# Tuning a minibinder against a PIN-family toxin

The target is a putative PIN-family toxin component of a toxin-antitoxin system from Sphaerochaeta.

Target sequence: MRRLFVVIDTNVLVSAMIKYDSNPGQVIEFAFKGEFIPVLNEQIVSEYKEVLARPKFKLTEELISFIIDGIVDKAVMIEAEEIKIDMPDPKDVVFYAVTMEAKKLTDTYLVTGNLKHFPSRSFIVTPKQLLEVLSLRR

Starting minibinder, 70 residues: QTLEERQKYYLGKSRERAEEARKIIAETLARGGRSEEDKEALDDAENTIQSYRIIKRLFAIFLEQLALNQ

Structure prediction before any mutation:
Amino acid sequence: MRRLFVVIDTNVLVSAMIKYDSNPGQVIEFAFKGEFIPVLNEQIVSEYKEVLARPKFKLTEELISFIIDGIVDKAVMIEAEEIKIDMPDPKDVVFYAVTMEAKKLTDTYLVTGNLKHFPSRSFIVTPKQLLEVLSLRR
Amino acid sequence: QTLEERQKYYLGKSRERAEEARKIIAETLARGGRSEEDKEALDDAENTIQSYRIIKRLFAIFLEQLALNQ
């Protein structure tokens, strides 16, 4: 069975770092384990590095690289053309655009902690919903 | 040095920081722990410990994955 492609909104990574014993934390753990295939581009990786560098998280540059490299090792890199769509936060357009490009290849989900930032779509889900999808495919 | 040895080194440095953070918590609580400076020190120390716990867990997964690929 082919593993799912998953685009991870940055807020899921942030939520995992705030409280690791959580659905967002489980999503990051599954990414590290290769339970799904993370979908990234350079802009998304850069955004992950930026949020992990926040002083609150007390991570050295080397530990940030460890987390990022662990996700990238399991991931595919997909670039997408910019989609002209109005979103509450323009920074969210890249996640949606990469998701739409990845869906041309196989089943793809976008996981986010804030559904209201995106169009209502069956493939745009919360961490809890993603974990339910993954459990049904086992 | 291998990638595993390098990552183990950084995990060790994170563990040391977490051990120091635990000492800061104990010392701060021993002196009352109620000033704004004390509350900030406790928050910083707890965040350091939390980040070590996360890194330790992810490193365990990394080692498990490395073993499966051999």

All structures and binding outcomes here are computed predictions, and none comes from an experiment.

The target's site is mostly helical. It offers a hydrophobic patch (Met17, Tyr20, Ile28, Phe32, Leu63, Phe66, Ile67) among charged residues such as Glu29, Lys33, Lys58, Glu62 and Asp69. The starting binder meets it mainly through helix 2, with some help from helix 1.

Each mutant is made from, and compared with, the incumbent, the best design so far. Residues below belong to the binder unless labelled as the target's.

## L58F

What happens when Leu58 in helix 2 becomes phenylalanine?

Result: The mutant ranks far worse than the starting design. Leucine rests against target Phe32 and Phe66. The ring also reaches target Tyr20, Ile28 and Ile67, but binder Phe62 loses touch with target Phe66. The extra bulk may disturb neighbouring packing.

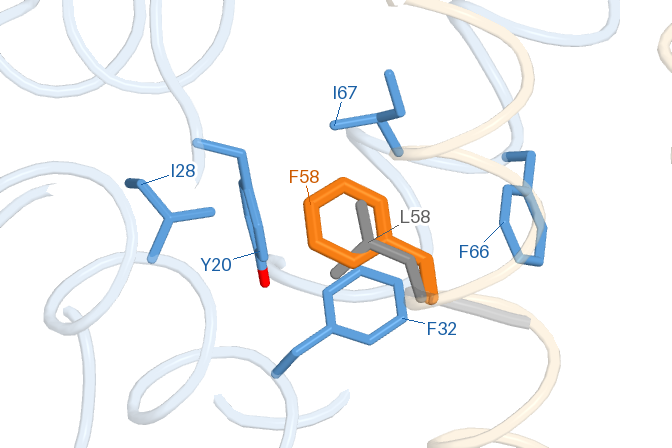
L58F beside target Tyr20, Ile28, Phe32, Phe66 and Ile67, with the old side chain gray, the new one orange and target residues blue. Each close-up shows one of several predicted models, with close polar atoms joined by dashes; only those that persist from model to model count as bonds in the text.

## Y10N

How does asparagine fare in place of Tyr10 in helix 1?

Result: Predicted binding is stronger, and Y10N becomes the incumbent. Both side chains lie against target Glu62, where a small polar amide may sit more comfortably than a ring. Elsewhere, Gln65 gains a hydrogen bond to the backbone of target Lys33, and binder Arg57 is no longer close to that lysine's like charge.

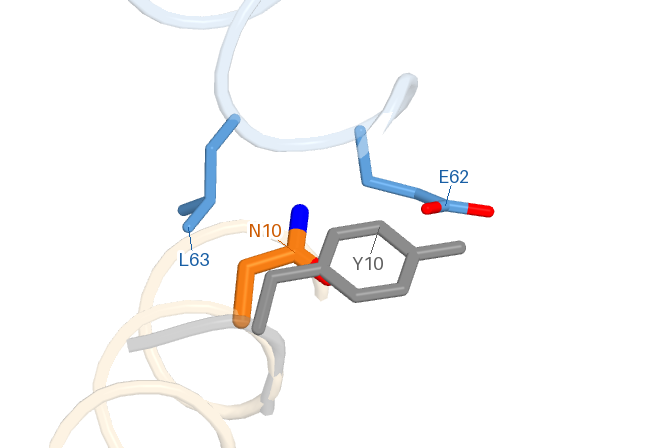
Y10N with target Glu62 and Leu63.

## I61H

What does histidine do in place of Ile61 in helix 2?

Result: This mutant scores below the incumbent. Isoleucine touches target Glu29, Phe32 and Lys33. Histidine adds a hydrogen bond to the glutamate but leaves the phenylalanine, and Gln65 stops resting against the lysine. The new bond apparently does not repay the lost packing in this pose.

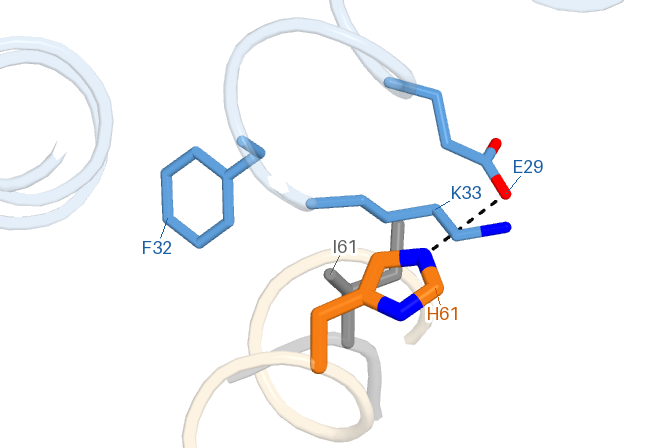
I61H with target Glu29, Phe32 and Lys33.

## R34K

Does exchanging the loop residue Arg34 for lysine matter?

Result: Predicted affinity is about the same, and the incumbent stays. Neither side chain makes lasting contact with the target, and the positive charge is conserved.

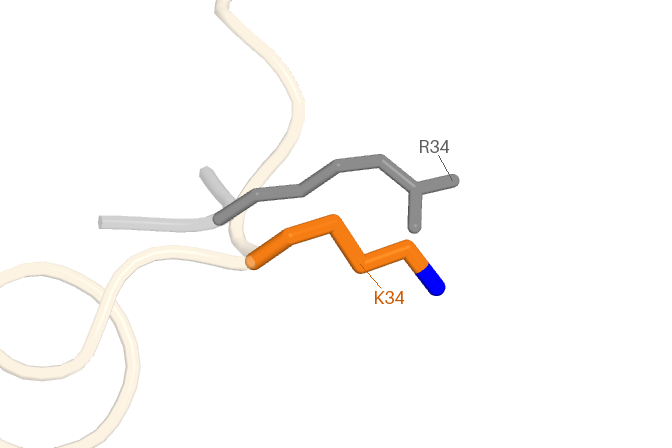
R34K, with no target residue near enough to draw.

## R57K and L58W

What follows when helix 2 takes lysine at 57 and tryptophan at 58?

Result: The pair ranks about level with the incumbent and is not kept. Lys57 still touches target Tyr20 but lacks arginine's salt bridge to target Glu29. Trp58 keeps leucine's partners and adds target Met17, Ile28, Leu63 and Ile67.

The pose shifts, bringing Leu3 and Arg6 to target Asp69 and taking Asp44 off target Lys58. Gains and losses may cancel. A large ring at 58 can evidently be accommodated in this setting, though neither mutation is tested alone.

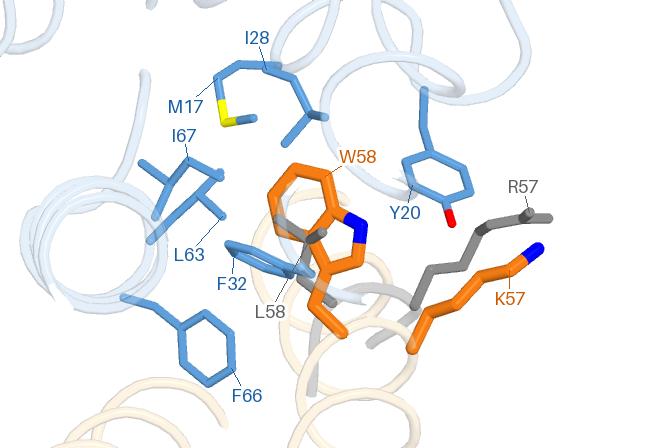
L58W and R57K with target Met17, Tyr20, Ile28, Phe32, Leu63, Phe66 and Ile67.

## S14G and R17K

How does helix 1 respond to glycine at 14 and lysine at 17?

Result: The mutant is predicted to bind more weakly. Position 14 only grazes target Leu63 either way. Arg17 donates a hydrogen bond to the backbone of target Lys58, whereas Lys17 simply leans on target Thr60. Losing that bond could be costly, as could glycine's tendency to loosen a helix.

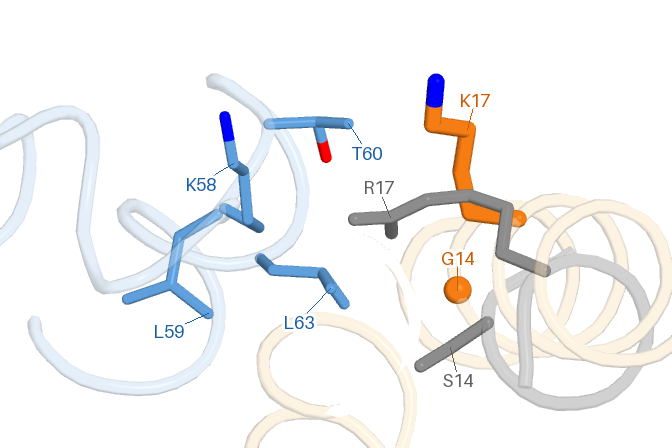
R17K and S14G with target Lys58, Leu59, Thr60 and Leu63.

## Q7Y and L58F

What if tyrosine replaces Gln7 in helix 1 while Leu58 becomes phenylalanine?

Result: Predicted affinity is far lower. Tyr7 keeps glutamine's contact with target Phe66 and adds a hydrogen bond to target Asp69. Phe58 again spreads across the hydrophobic patch. Its earlier showing alone makes L58F the likelier cause, and the effect of Q7Y remains unknown.

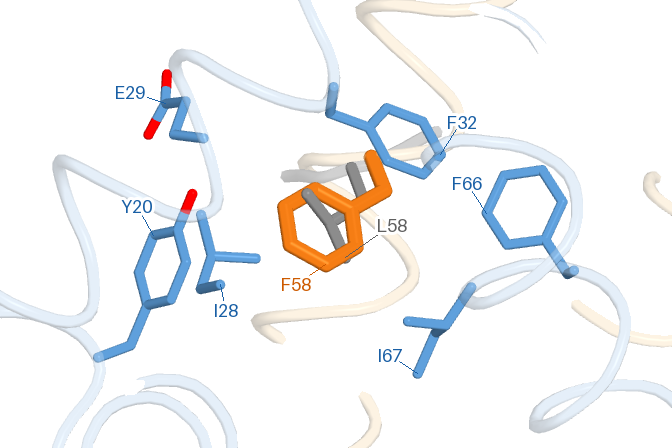
L58F with target Tyr20, Ile28, Glu29, Phe32, Phe66 and Ile67.

## N47Y and I54V

How do a larger residue at 47 and a smaller one at 54 suit helix 2?

Result: Together they rank worse. Asn47 hydrogen-bonds to the backbone of target Lys56, while Tyr47 instead lies against target Lys56 and Phe57. Val54 still meets target Met17 and Tyr20, with less hydrophobic surface to offer. Arg57 also comes near the like charge of target Lys33 again. Any of these changes could contribute.

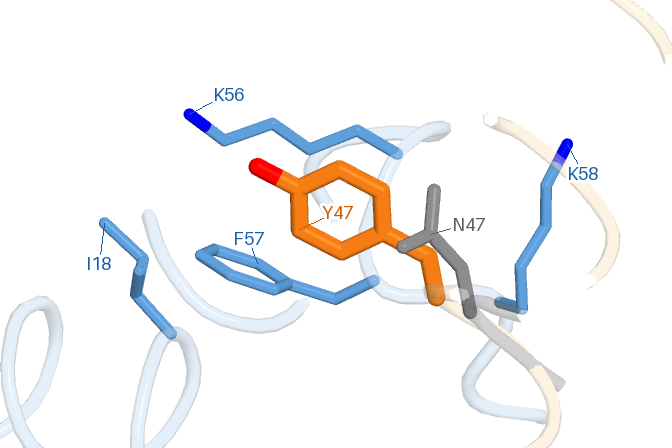
N47Y with target Ile18, Lys56, Phe57 and Lys58.

## Y9R

What is the effect of turning Tyr9 in helix 1 into arginine?

Result: Predicted binding is essentially unchanged, so Tyr9 stays. Neither residue engages the target steadily. Neighbouring Asn10 loses its contact with target Glu62, at no evident cost.

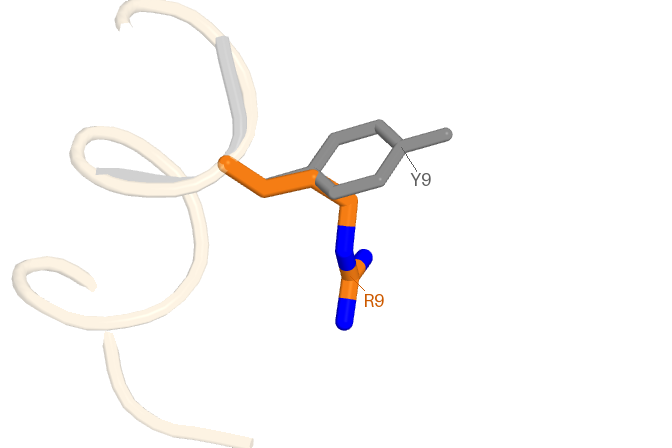
Y9R, with no target residue within drawing range.

## I61K

How does lysine compare with Ile61?

Result: The two rank about equally, and the incumbent remains. Like histidine, lysine keeps target Glu29 and Lys33 and gives up target Phe32. Here, however, the binder shifts: Leu3 meets target Asp69 and Asp73, and Arg6 forms a salt bridge to target Asp69. These gains may offset the loss.

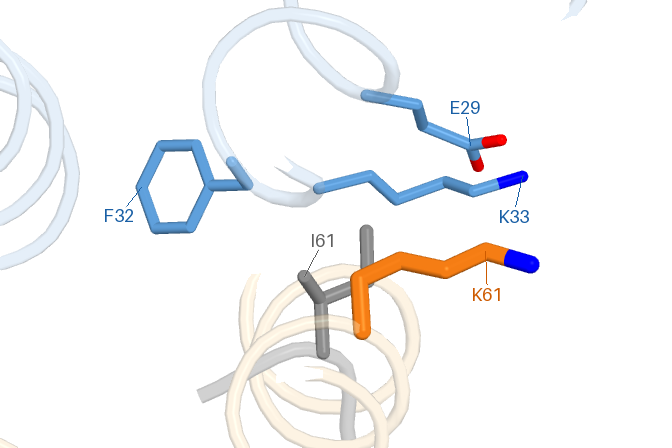
I61K with target Glu29, Phe32 and Lys33.

## N10Y and G12S

What happens when tyrosine returns to position 10 and nearby Gly12 becomes serine?

Result: The mutant scores below the incumbent. Position 12 has no lasting target contact in either form. Tyr10 touches target Glu62 as asparagine does, but Arg57 again sits near target Lys33. This mirrors Y10N and suggests that the reversal matters, although G12S may contribute.

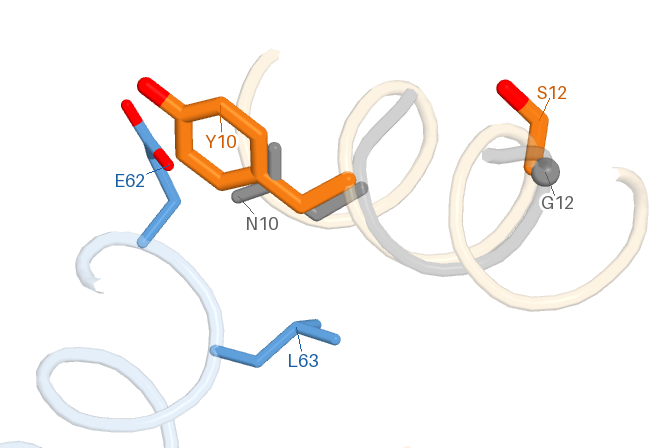
N10Y and G12S with target Glu62 and Leu63.

## R15K and R57H

What comes of lysine at 15 in helix 1 together with histidine at 57 in helix 2?

Result: The mutant is predicted to bind more tightly, and both mutations join Y10N in the new incumbent. Position 15 has no steady partner before or after. His57 keeps target Tyr20 and replaces arginine's salt bridge to target Glu29 with packing and a hydrogen bond.

The pose shifts, placing Leu3 against target Asp69 and Asp73 and pairing Arg6 with target Asp69, while Asn47 releases the backbone of target Lys56. Similar shifts bring no net gain in earlier mutants, so the compact histidine's fit may matter too. Its role cannot be separated from that of R15K.

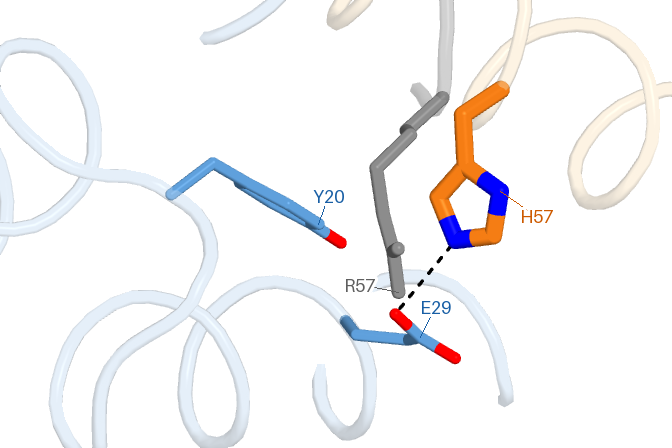
R57H with target Tyr20 and Glu29.

## R6G and I55V

How does this incumbent take glycine at 6 in helix 1 and valine at 55 in helix 2?

Result: Predicted binding is far weaker. Glycine removes the salt bridge to target Asp69. Ile55 spans target Glu62, Leu63 and Phe66, whereas valine reaches only the last. The binder moves, and Leu3 loses its hold as well. Either mutation could undermine the pose.

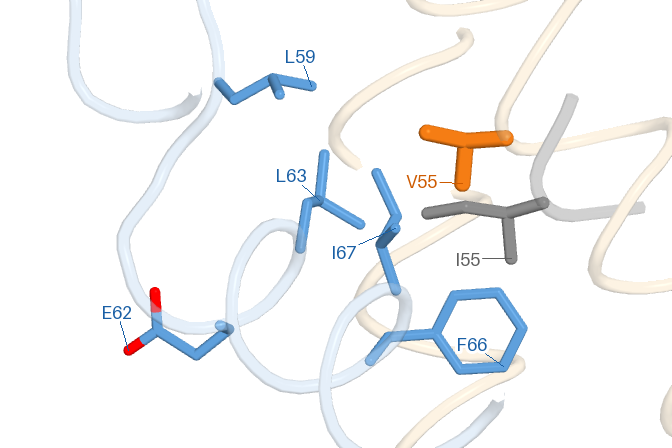
I55V with target Leu59, Glu62, Leu63, Phe66 and Ile67.

## K13R and R17K

What if Lys13 and Arg17 in helix 1 trade side chains?

Result: The swap ranks far worse. In the incumbent both lie against target Glu62, with Arg17 forming a salt bridge. Afterwards neither position holds the target, the pose changes, and Leu3 and Arg6 leave target Asp69. Net charge is conserved, so the reach and placement of each charge probably matter.

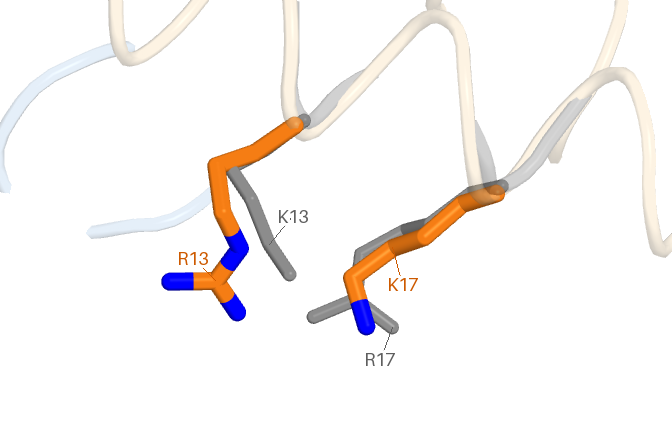
R17K and K13R, with the old binder laid onto the new pose and no target residue near enough to draw.

## F59Y

What does adding a hydroxyl to Phe59 in helix 2 do?

Result: The mutant scores far below the incumbent. Phenylalanine sits against target Phe66, but tyrosine only brushes it. The binder shifts, Leu3 loses its partners, and Gln7 loses its hydrogen bond to the backbone of target Phe66. The hydroxyl may be too bulky or too polar for this spot.

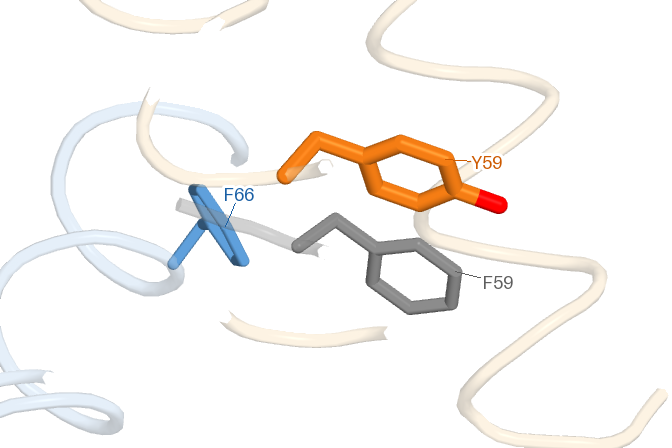
F59Y with target Phe66.

## N10L and R17H

How do leucine at 10 and histidine at 17 fare in helix 1?

Result: Predicted affinity is much lower. In the incumbent, Asn10 touches target Glu62 and Phe66 and hydrogen-bonds to target Ser65. Leucine's side chain cannot make that bond and keeps only the glutamate. His17 lacks arginine's salt bridge to target Glu62, and the pose shifts away from target Asp69. Both lost polar interactions are plausible causes.

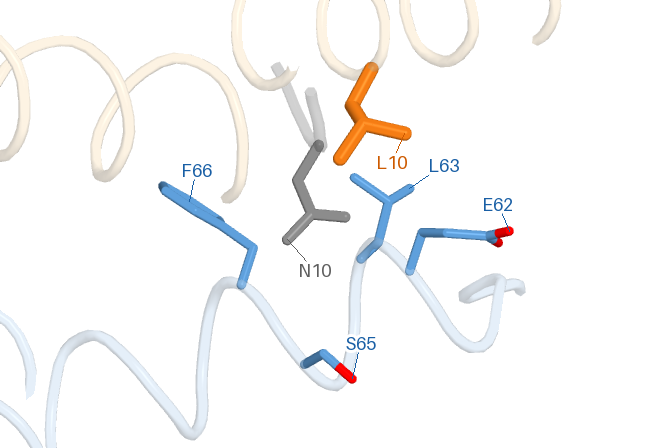
N10L with target Glu62, Leu63, Ser65 and Phe66.

## The final design

The best design carries Y10N, R15K and R57H. It ranks far better than the start, and its interface is predicted with confidence.

Final sequence: QTLEERQKYNLGKSKERAEEARKIIAETLARGGRSEEDKEALDDAENTIQSYRIIKHLFAIFLEQLALNQ

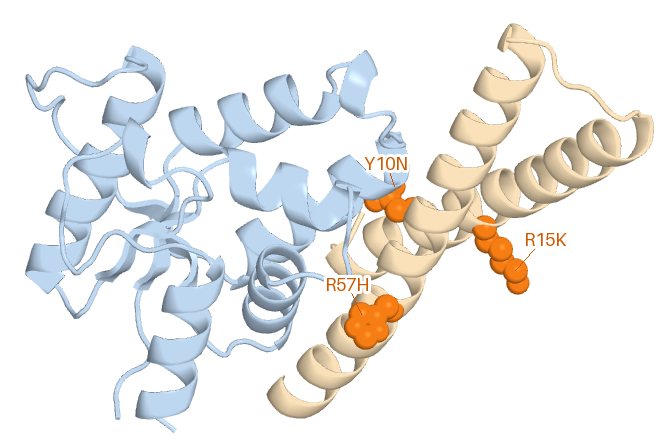
The final complex, with the target pale blue, the binder pale orange and the side chains that differ from the start as orange spheres.

## What this target wants from a binder

The predictions favor a closely fitted hydrophobic face on helix 2. Ile55, Leu58 and Phe59 gather around target Phe66, Ile54 covers target Met17 and Tyr20, and Ile61 meets target Phe32. At the edge, His57 suits target Tyr20 and Glu29, although its advantage is seen only alongside R15K.

On helix 1, they favor well-placed polar side chains: a small amide at 10 for target Ser65, Arg6 for target Asp69, and Lys13 and Arg17 for target Glu62. The final model also pairs Glu40, Asp43 and Asp44 of helix 2 with target Lys58, and Gln65 with target Lys33 and Lys74, but no mutant tests these positions.

The predictions argue against phenylalanine at 58, tyrosine at 59 and histidine at 61. Replacing Arg6 or Arg17, or shortening Ile54 or Ile55, also looks unfavorable, though that evidence comes only from paired mutations. Positions 9 and 34 tolerate the changes tried. Touching more of this target does not by itself raise predicted affinity, so judge each side chain by its effect on the whole interface.